The target was the FMN-dependent NADH:quinone oxidoreductase from Xanthomonadaceae.

Target sequence: MTQLLVLHNSLNPSASASRAMTEAYLTRVRAANPEARVIERDLAADPLPHLPPEIIPSLFGQPAQPGLEAEAAALSDALITELEQSDVIVLGAPFYNFTIPSTLKSWLDYVIRGGRTFRYTETGPEGLLPPGKRVLVFTASGGVYSAGPAAAMDHLVPYLKVVLGLIGLTDIEVVRAEGMKLPDAAATRAAAIARAAALAA

Starting minibinder sequence: SELERKRRKLDNKIKVFVAVSKEMYEAISEAAERGELSGEELREALEFFLLFLEVNGPRIEELAEEVLEEAEREAR

All structures and binding outcomes described here were computed predictions, and none was measured.

## Design 1: L51Y

The mutation L51Y, in the binder's second helix, decreased predicted affinity relative to the starting sequence, which served as the first template. L51 had packed against T27 and A31 on a helix of the target. With tyrosine in its place, the binder could not be positioned reliably. The small side chains of T27 and A31 probably let the two helices approach closely, leaving little room for a rigid ring with a polar tip.

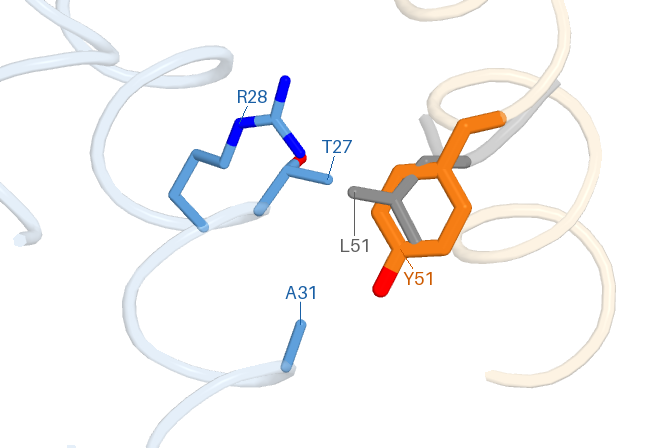
The binder mutation L51Y near target T27, R28 and A31, with the old side chain in gray, the new one in orange and target residues in blue. Here and below, any dashes link polar atoms that lie close in one sampled model; some don't hold up in repeat predictions, and the text doesn't count them.

## Design 2: F52A

Predicted affinity fell sharply with F52A. In the template, this phenylalanine on the second helix lay against target E23 and T27, and the alanine variant had no well-defined binding mode. Even polar residues such as glutamate and threonine offer nonpolar carbon atoms for a ring to cover. A lone methyl group was presumably too short to do the same.

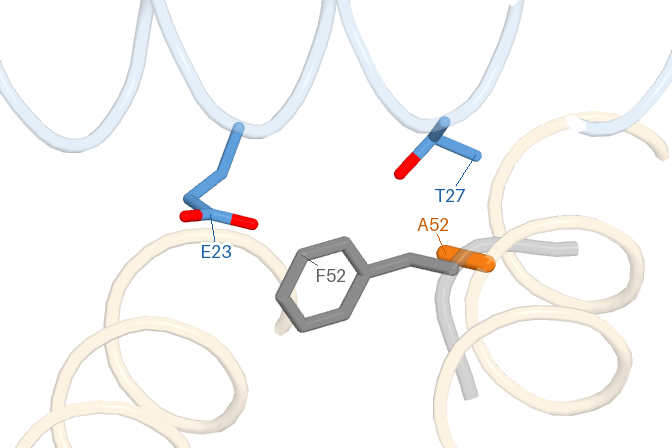
F52A in the binder, shown with target E23 and T27.

## Design 3: A19R

A19R, in the binder's first helix, left predicted affinity essentially unchanged. The arginine rested against target S14, as the alanine had, and found no charged partner. Nearby, binder E23 lost its packing against target R189. Tolerance of so large a side chain suggested that position 19 was open to solvent. The template was kept.

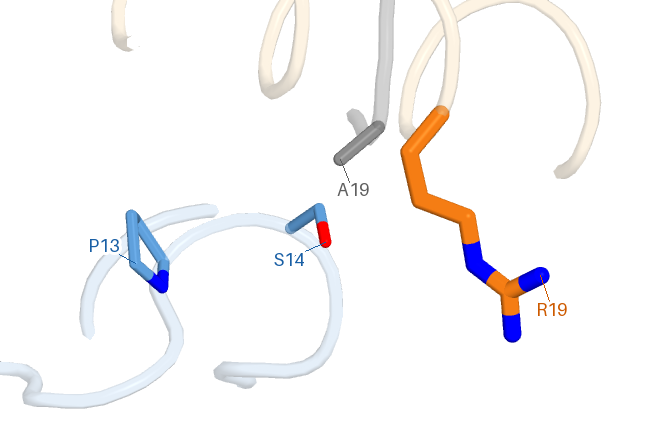
A19R in the binder, beside target P13 and S14.

## Design 4: V20I

Predicted affinity increased with V20I. The valine, on the first helix, had packed against target A20. Isoleucine preserved that contact and also reached target E23, although binder F52 ceased to touch that glutamate. The extra carbon probably filled the space between the helices more completely while retaining the branched, nonpolar character of valine. This design became the template.

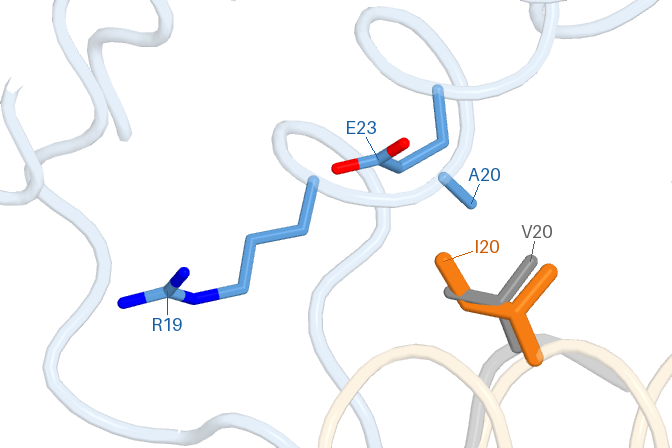
V20I in the binder, facing target R19, A20 and E23.

## Design 5: I20K

The mutation I20K had a strongly negative predicted effect. Whereas isoleucine had fitted against target A20 and E23, the lysine variant gave no dependable model of the complex. A lysine might seem a good partner for the glutamate, but burying a charge carries a cost, because the charged group must give up its water. Together with design 4, this suggested that position 20 served mainly for hydrophobic packing.

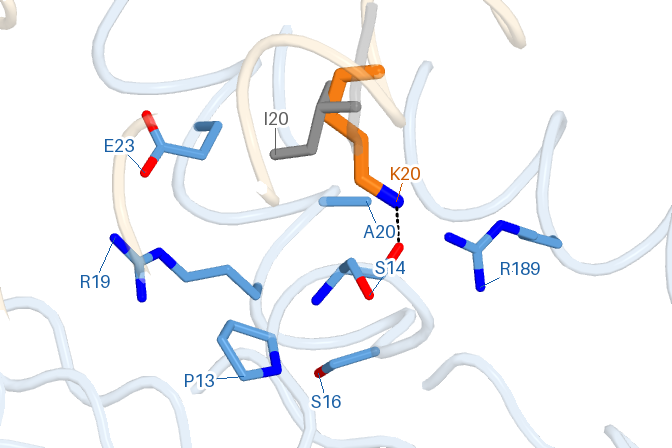
I20K in the binder, surrounded by target residues including R19, A20, E23 and R189.

## Design 6: R43V/L51A

The double mutation R43V/L51A was expected to reduce affinity greatly. Both positions lay in the second helix, where R43 had made no persistent contact with the target and L51 had covered target T27 and A31. The placement of the mutant binder was uncertain. Loss of the leucine's packing was a plausible cause, but neither mutation was tested alone, so their contributions could not be separated.

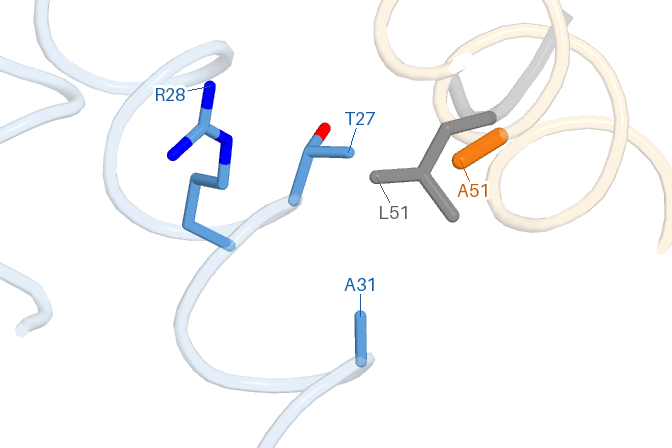
The L51A mutation of this design, near target T27, R28 and A31.

## Design 7: F52S

With F52S, predicted affinity decreased steeply. The phenylalanine had packed against target T27, which the serine only grazed. Contacts also shifted on the first helix: binder R8 traded a salt bridge with target D46 for packing and a backbone hydrogen bond at target A45, and binder N12 came against target P13. These gains evidently did not compensate. As in design 2, a small residue seemed unable to replace the broad surface of the ring.

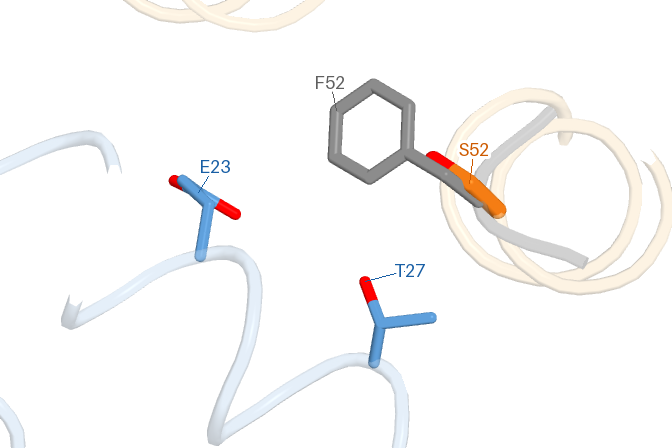
F52S in the binder, opposite target E23 and T27.

## Design 8: A19Q/E23Q

Predicted affinity fell with A19Q/E23Q, a pair of mutations in the first helix. Q19 lay against target S14 just as alanine had. Binder E23 had both packed against target R189 and formed a salt bridge with it, whereas Q23 kept only the packing. Glutamine resembles glutamate in shape but lacks its charge. The missing salt bridge was therefore the likelier explanation, especially as position 19 had tolerated arginine, although E23Q was not tested by itself.

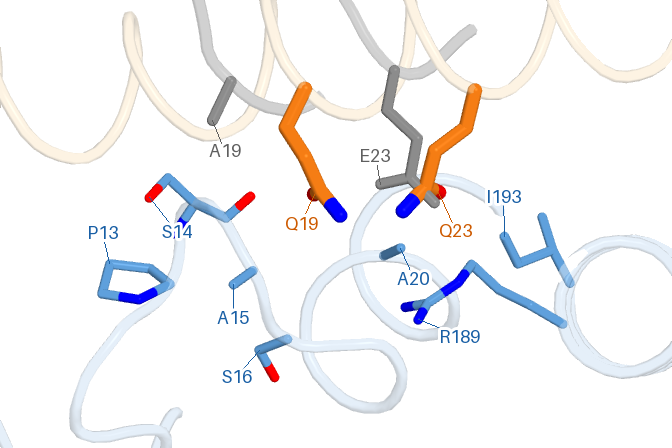
A19Q/E23Q in the binder, with target residues including S14, A20, R189 and I193.

## Design 9: F48E

The predicted effect of F48E was negative. From the second helix, F48 had spread across target A24, T27 and R28. Glutamate gave up this packing and formed a salt bridge with R28. A salt bridge near the protein surface competes with water for both partners, and this one apparently returned less than the buried aromatic ring had provided.

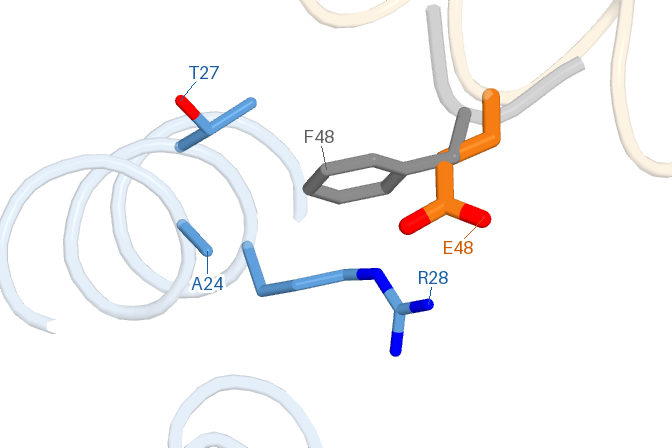
F48E in the binder, next to target A24, T27 and R28.

## Design 10: F48H

F48H produced a large decrease in predicted affinity. Histidine made a hydrogen bond to target R28 but did not reproduce the phenylalanine's packing against target A24, T27 and R28. Its ring is smaller and much more polar, so aromaticity alone seemed insufficient. Both mutations at position 48 had exchanged nonpolar contact for a polar interaction with R28, and both were predicted to bind less well.

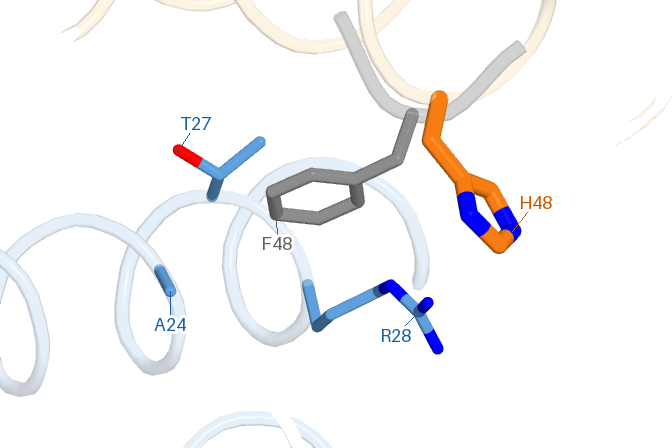
F48H in the binder, shown against target A24, T27 and R28.

## Design 11: N12E

The mutation N12E, in the first helix, was expected to enhance affinity. Asparagine had formed a hydrogen bond with target D42 and packed against target A45. Glutamate instead lay against target P13, and binder F52 regained its contact with target E23. The new packing may have helped, but the contacts did not fully explain the gain, since a hydrogen bond was lost and the new negative charge sat near that of D42. This design, carrying N12E/V20I, became the template.

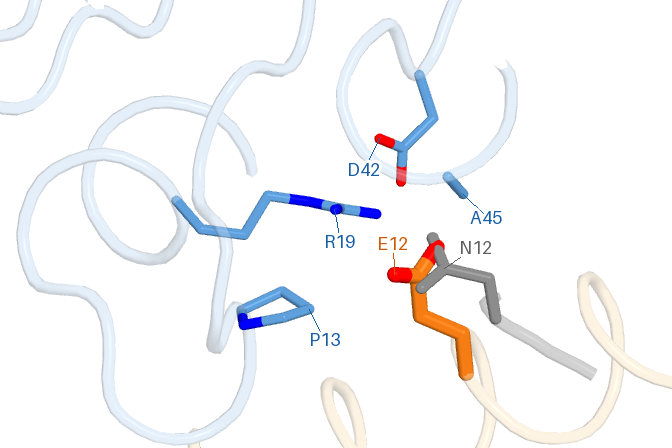
N12E in the binder, among target P13, R19, D42 and A45.

## Design 12: A19S/P58R

Predicted affinity rose with A19S/P58R. Serine maintained the alanine's packing against target S14 and added a hydrogen bond to that residue's backbone. Binder K13 also no longer sat near the like charge of target R19. At position 58, in the second helix, neither proline nor arginine touched the target consistently, although replacing a proline can make a helix more regular. This comparison alone could not assign the gain to either mutation, and both were carried into the new template.

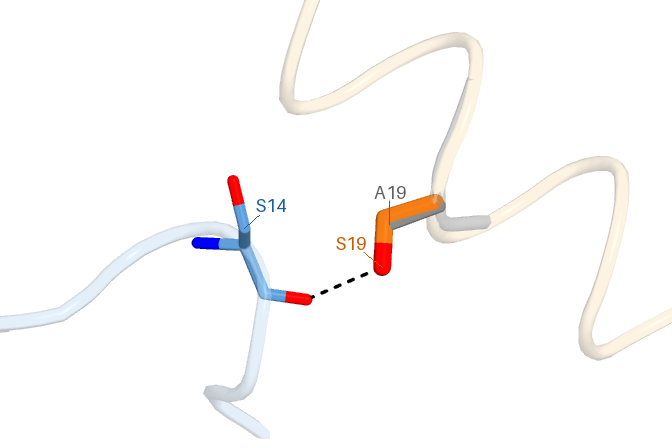
The A19S mutation of this design, beside target S14.

## Design 13: I60V

I60V made no appreciable difference to predicted affinity. Neither residue at this position in the second helix had a lasting contact with the target. Shortening the side chain by one carbon presumably left the binding surface undisturbed, and the mutation was not retained.

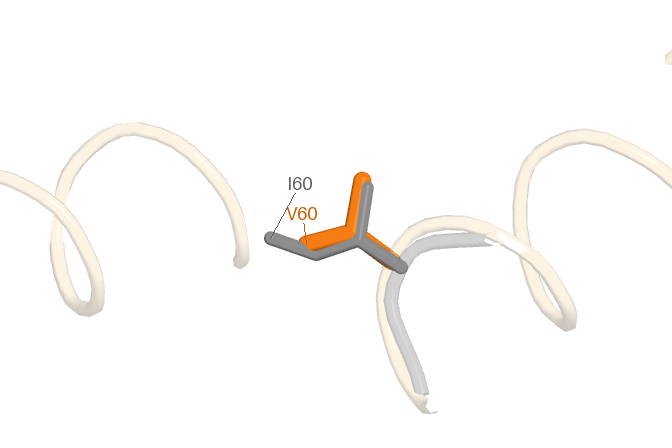
I60V in the binder, with no target residue close enough to be drawn.

## Design 14: R34K

The predicted effect of R34K was neutral. This position in the first helix lay away from the target, and neither arginine nor lysine engaged it. The exchange also preserved the positive charge, so little change would be expected even in long-range attraction. The template kept R34.

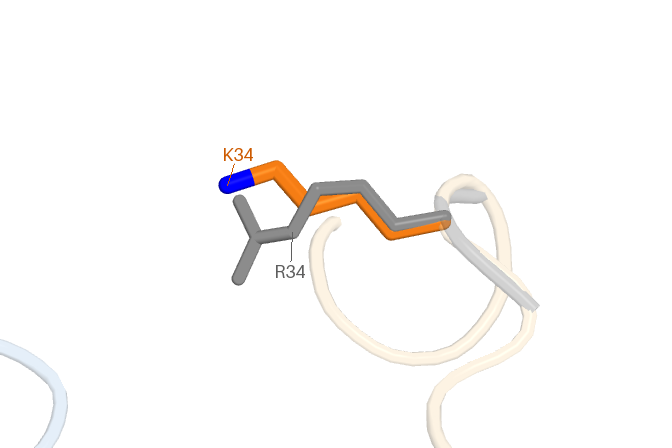
R34K in the binder, too far from the target for any of its residues to appear.

## Design 15: E12Y

Predicted affinity decreased with E12Y. In the current template, E12 packed against target P13 and, while still near target D42, formed a salt bridge with target R19. Tyrosine lost that bridge but packed broadly against target P13, R19, D42 and A45. Elsewhere, binder R5 and K13 gained salt bridges with target D46 and E40, respectively. However, binder S19 lost its hydrogen bond to target S14, and binder F48 lost a contact it had made with target A197. The bulky ring may have shifted the binder, so that wider local packing came at the expense of the overall fit.

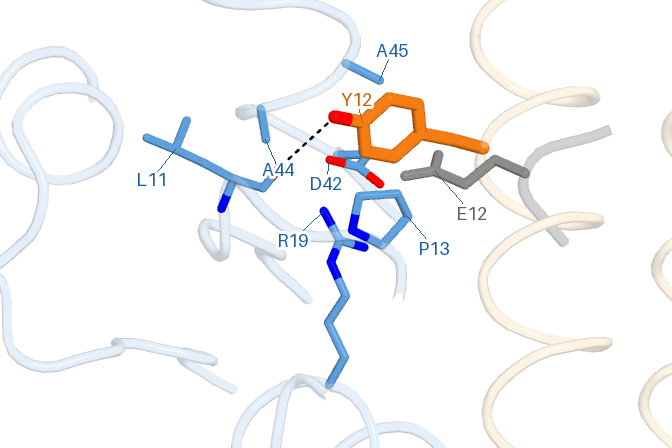
E12Y in the binder, with target residues including P13, R19, D42 and A45.

## Design 16: L51M

With L51M, predicted affinity held about level. Methionine covered target T27 and A31 as leucine had, and binder V55 gained a contact with A31. Methionine is flexible, nonpolar and close to leucine in volume, which probably let it fit where tyrosine had not. It offered no clear advantage, so the template retained leucine.

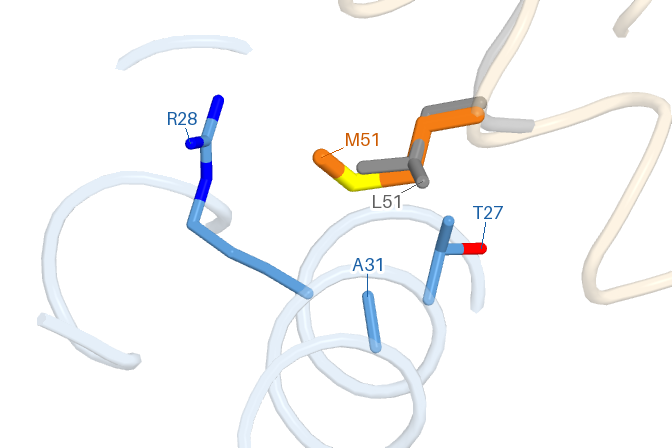
L51M in the binder, facing target T27, R28 and A31.

## Design 17: S19A

The reversion S19A had little effect on predicted affinity, and the template stayed as it was. Alanine still packed against target S14 but could not make the serine's hydrogen bond to its backbone, while binder V55 picked up a contact with target A31. The hydrogen bond thus appeared dispensable. Because this design still carried P58R, it pointed to that mutation as the likelier source of the gain in design 12, perhaps through the shape of the helix, since direct contacts offered no explanation.

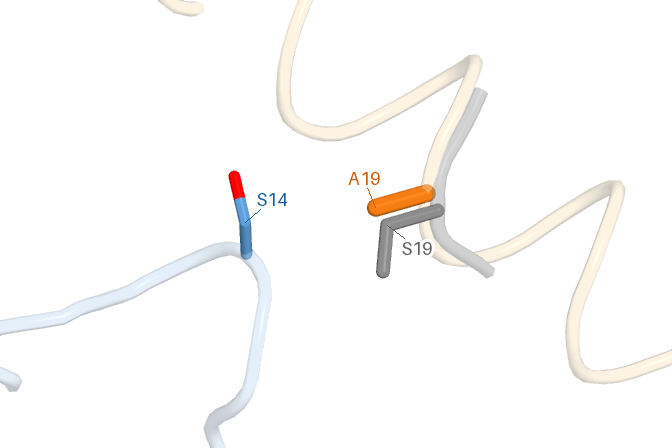
S19A in the binder, next to target S14.

## Design 18: F52A

Introduced into the current template, F52A was again expected to reduce affinity. Phenylalanine had packed against target E23 and T27, whereas alanine made only marginal contact with T27. Binder V55 gained a contact with target A31, but binder F48 lost its contact with target A197. The decrease was less severe than in design 2, possibly because the accumulated mutations helped hold the binder in place, yet they did not make up for the ring.

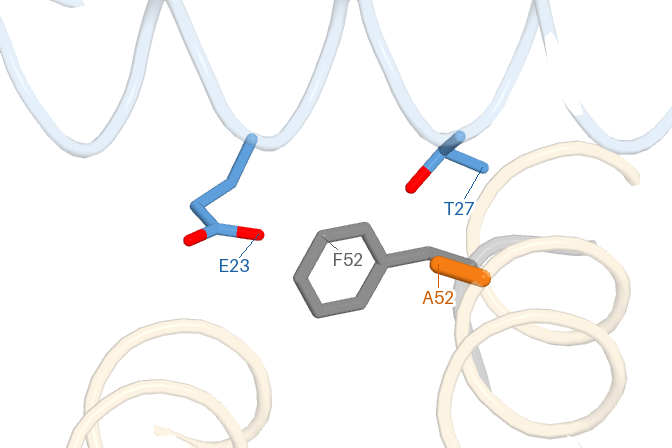
F52A in the later template, shown with target E23 and T27.

## The resulting binder

The best design overall was design 12, which carried N12E/A19S/V20I/P58R. Its interface was modelled with confidence, and its predicted affinity was far higher than that of the starting minibinder.

Final sequence: SELERKRRKLDEKIKVFVSISKEMYEAISEAAERGELSGEELREALEFFLLFLEVNGRRIEELAEEVLEEAEREAR

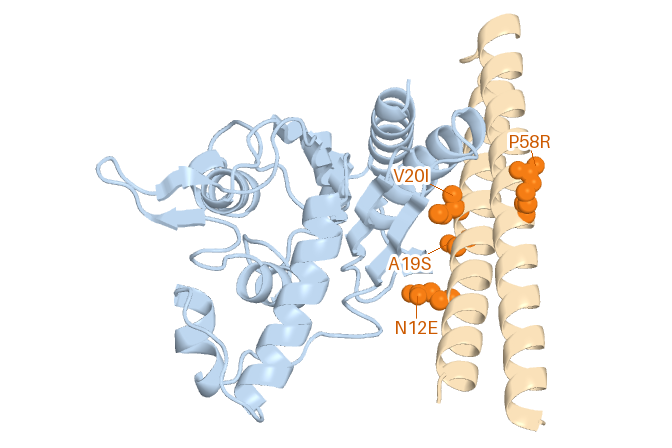
The whole final complex, with the target in pale blue, the binder in pale orange and the side chains that differ from the start as orange spheres.

The predictions favored a binder whose two helices laid nonpolar side chains along the target helix running from R19 to A31. Binder position 20 did best with isoleucine against target A20 and E23. Positions 48 and 52 favored phenylalanine, the former over target A24, T27, R28 and A197 and the latter over target E23 and T27. Position 51 suited a medium-sized nonpolar residue, leucine or methionine, against target T27 and A31. Binder V16 and V55 extended this packing but were never varied.

Around that core, the predictions favored glutamate at binder position 12, near target P13 and R19, and less certainly at position 23, paired with target R189. Binder K13 formed a salt bridge with target E23, and binder N56 a hydrogen bond with target T27, though neither was tested. Position 19 was permissive, conservative changes at 34 and 60 were neutral, and arginine appeared preferable to proline at 58.

The changes to avoid, according to the predictions, were a positive charge at binder position 20, polar residues at 48, small residues at 52 and tyrosine at 12 or 51. Alanine at 51 was also suspect. In the core, a new salt bridge or hydrogen bond did not repay the loss of well-fitted hydrophobic packing.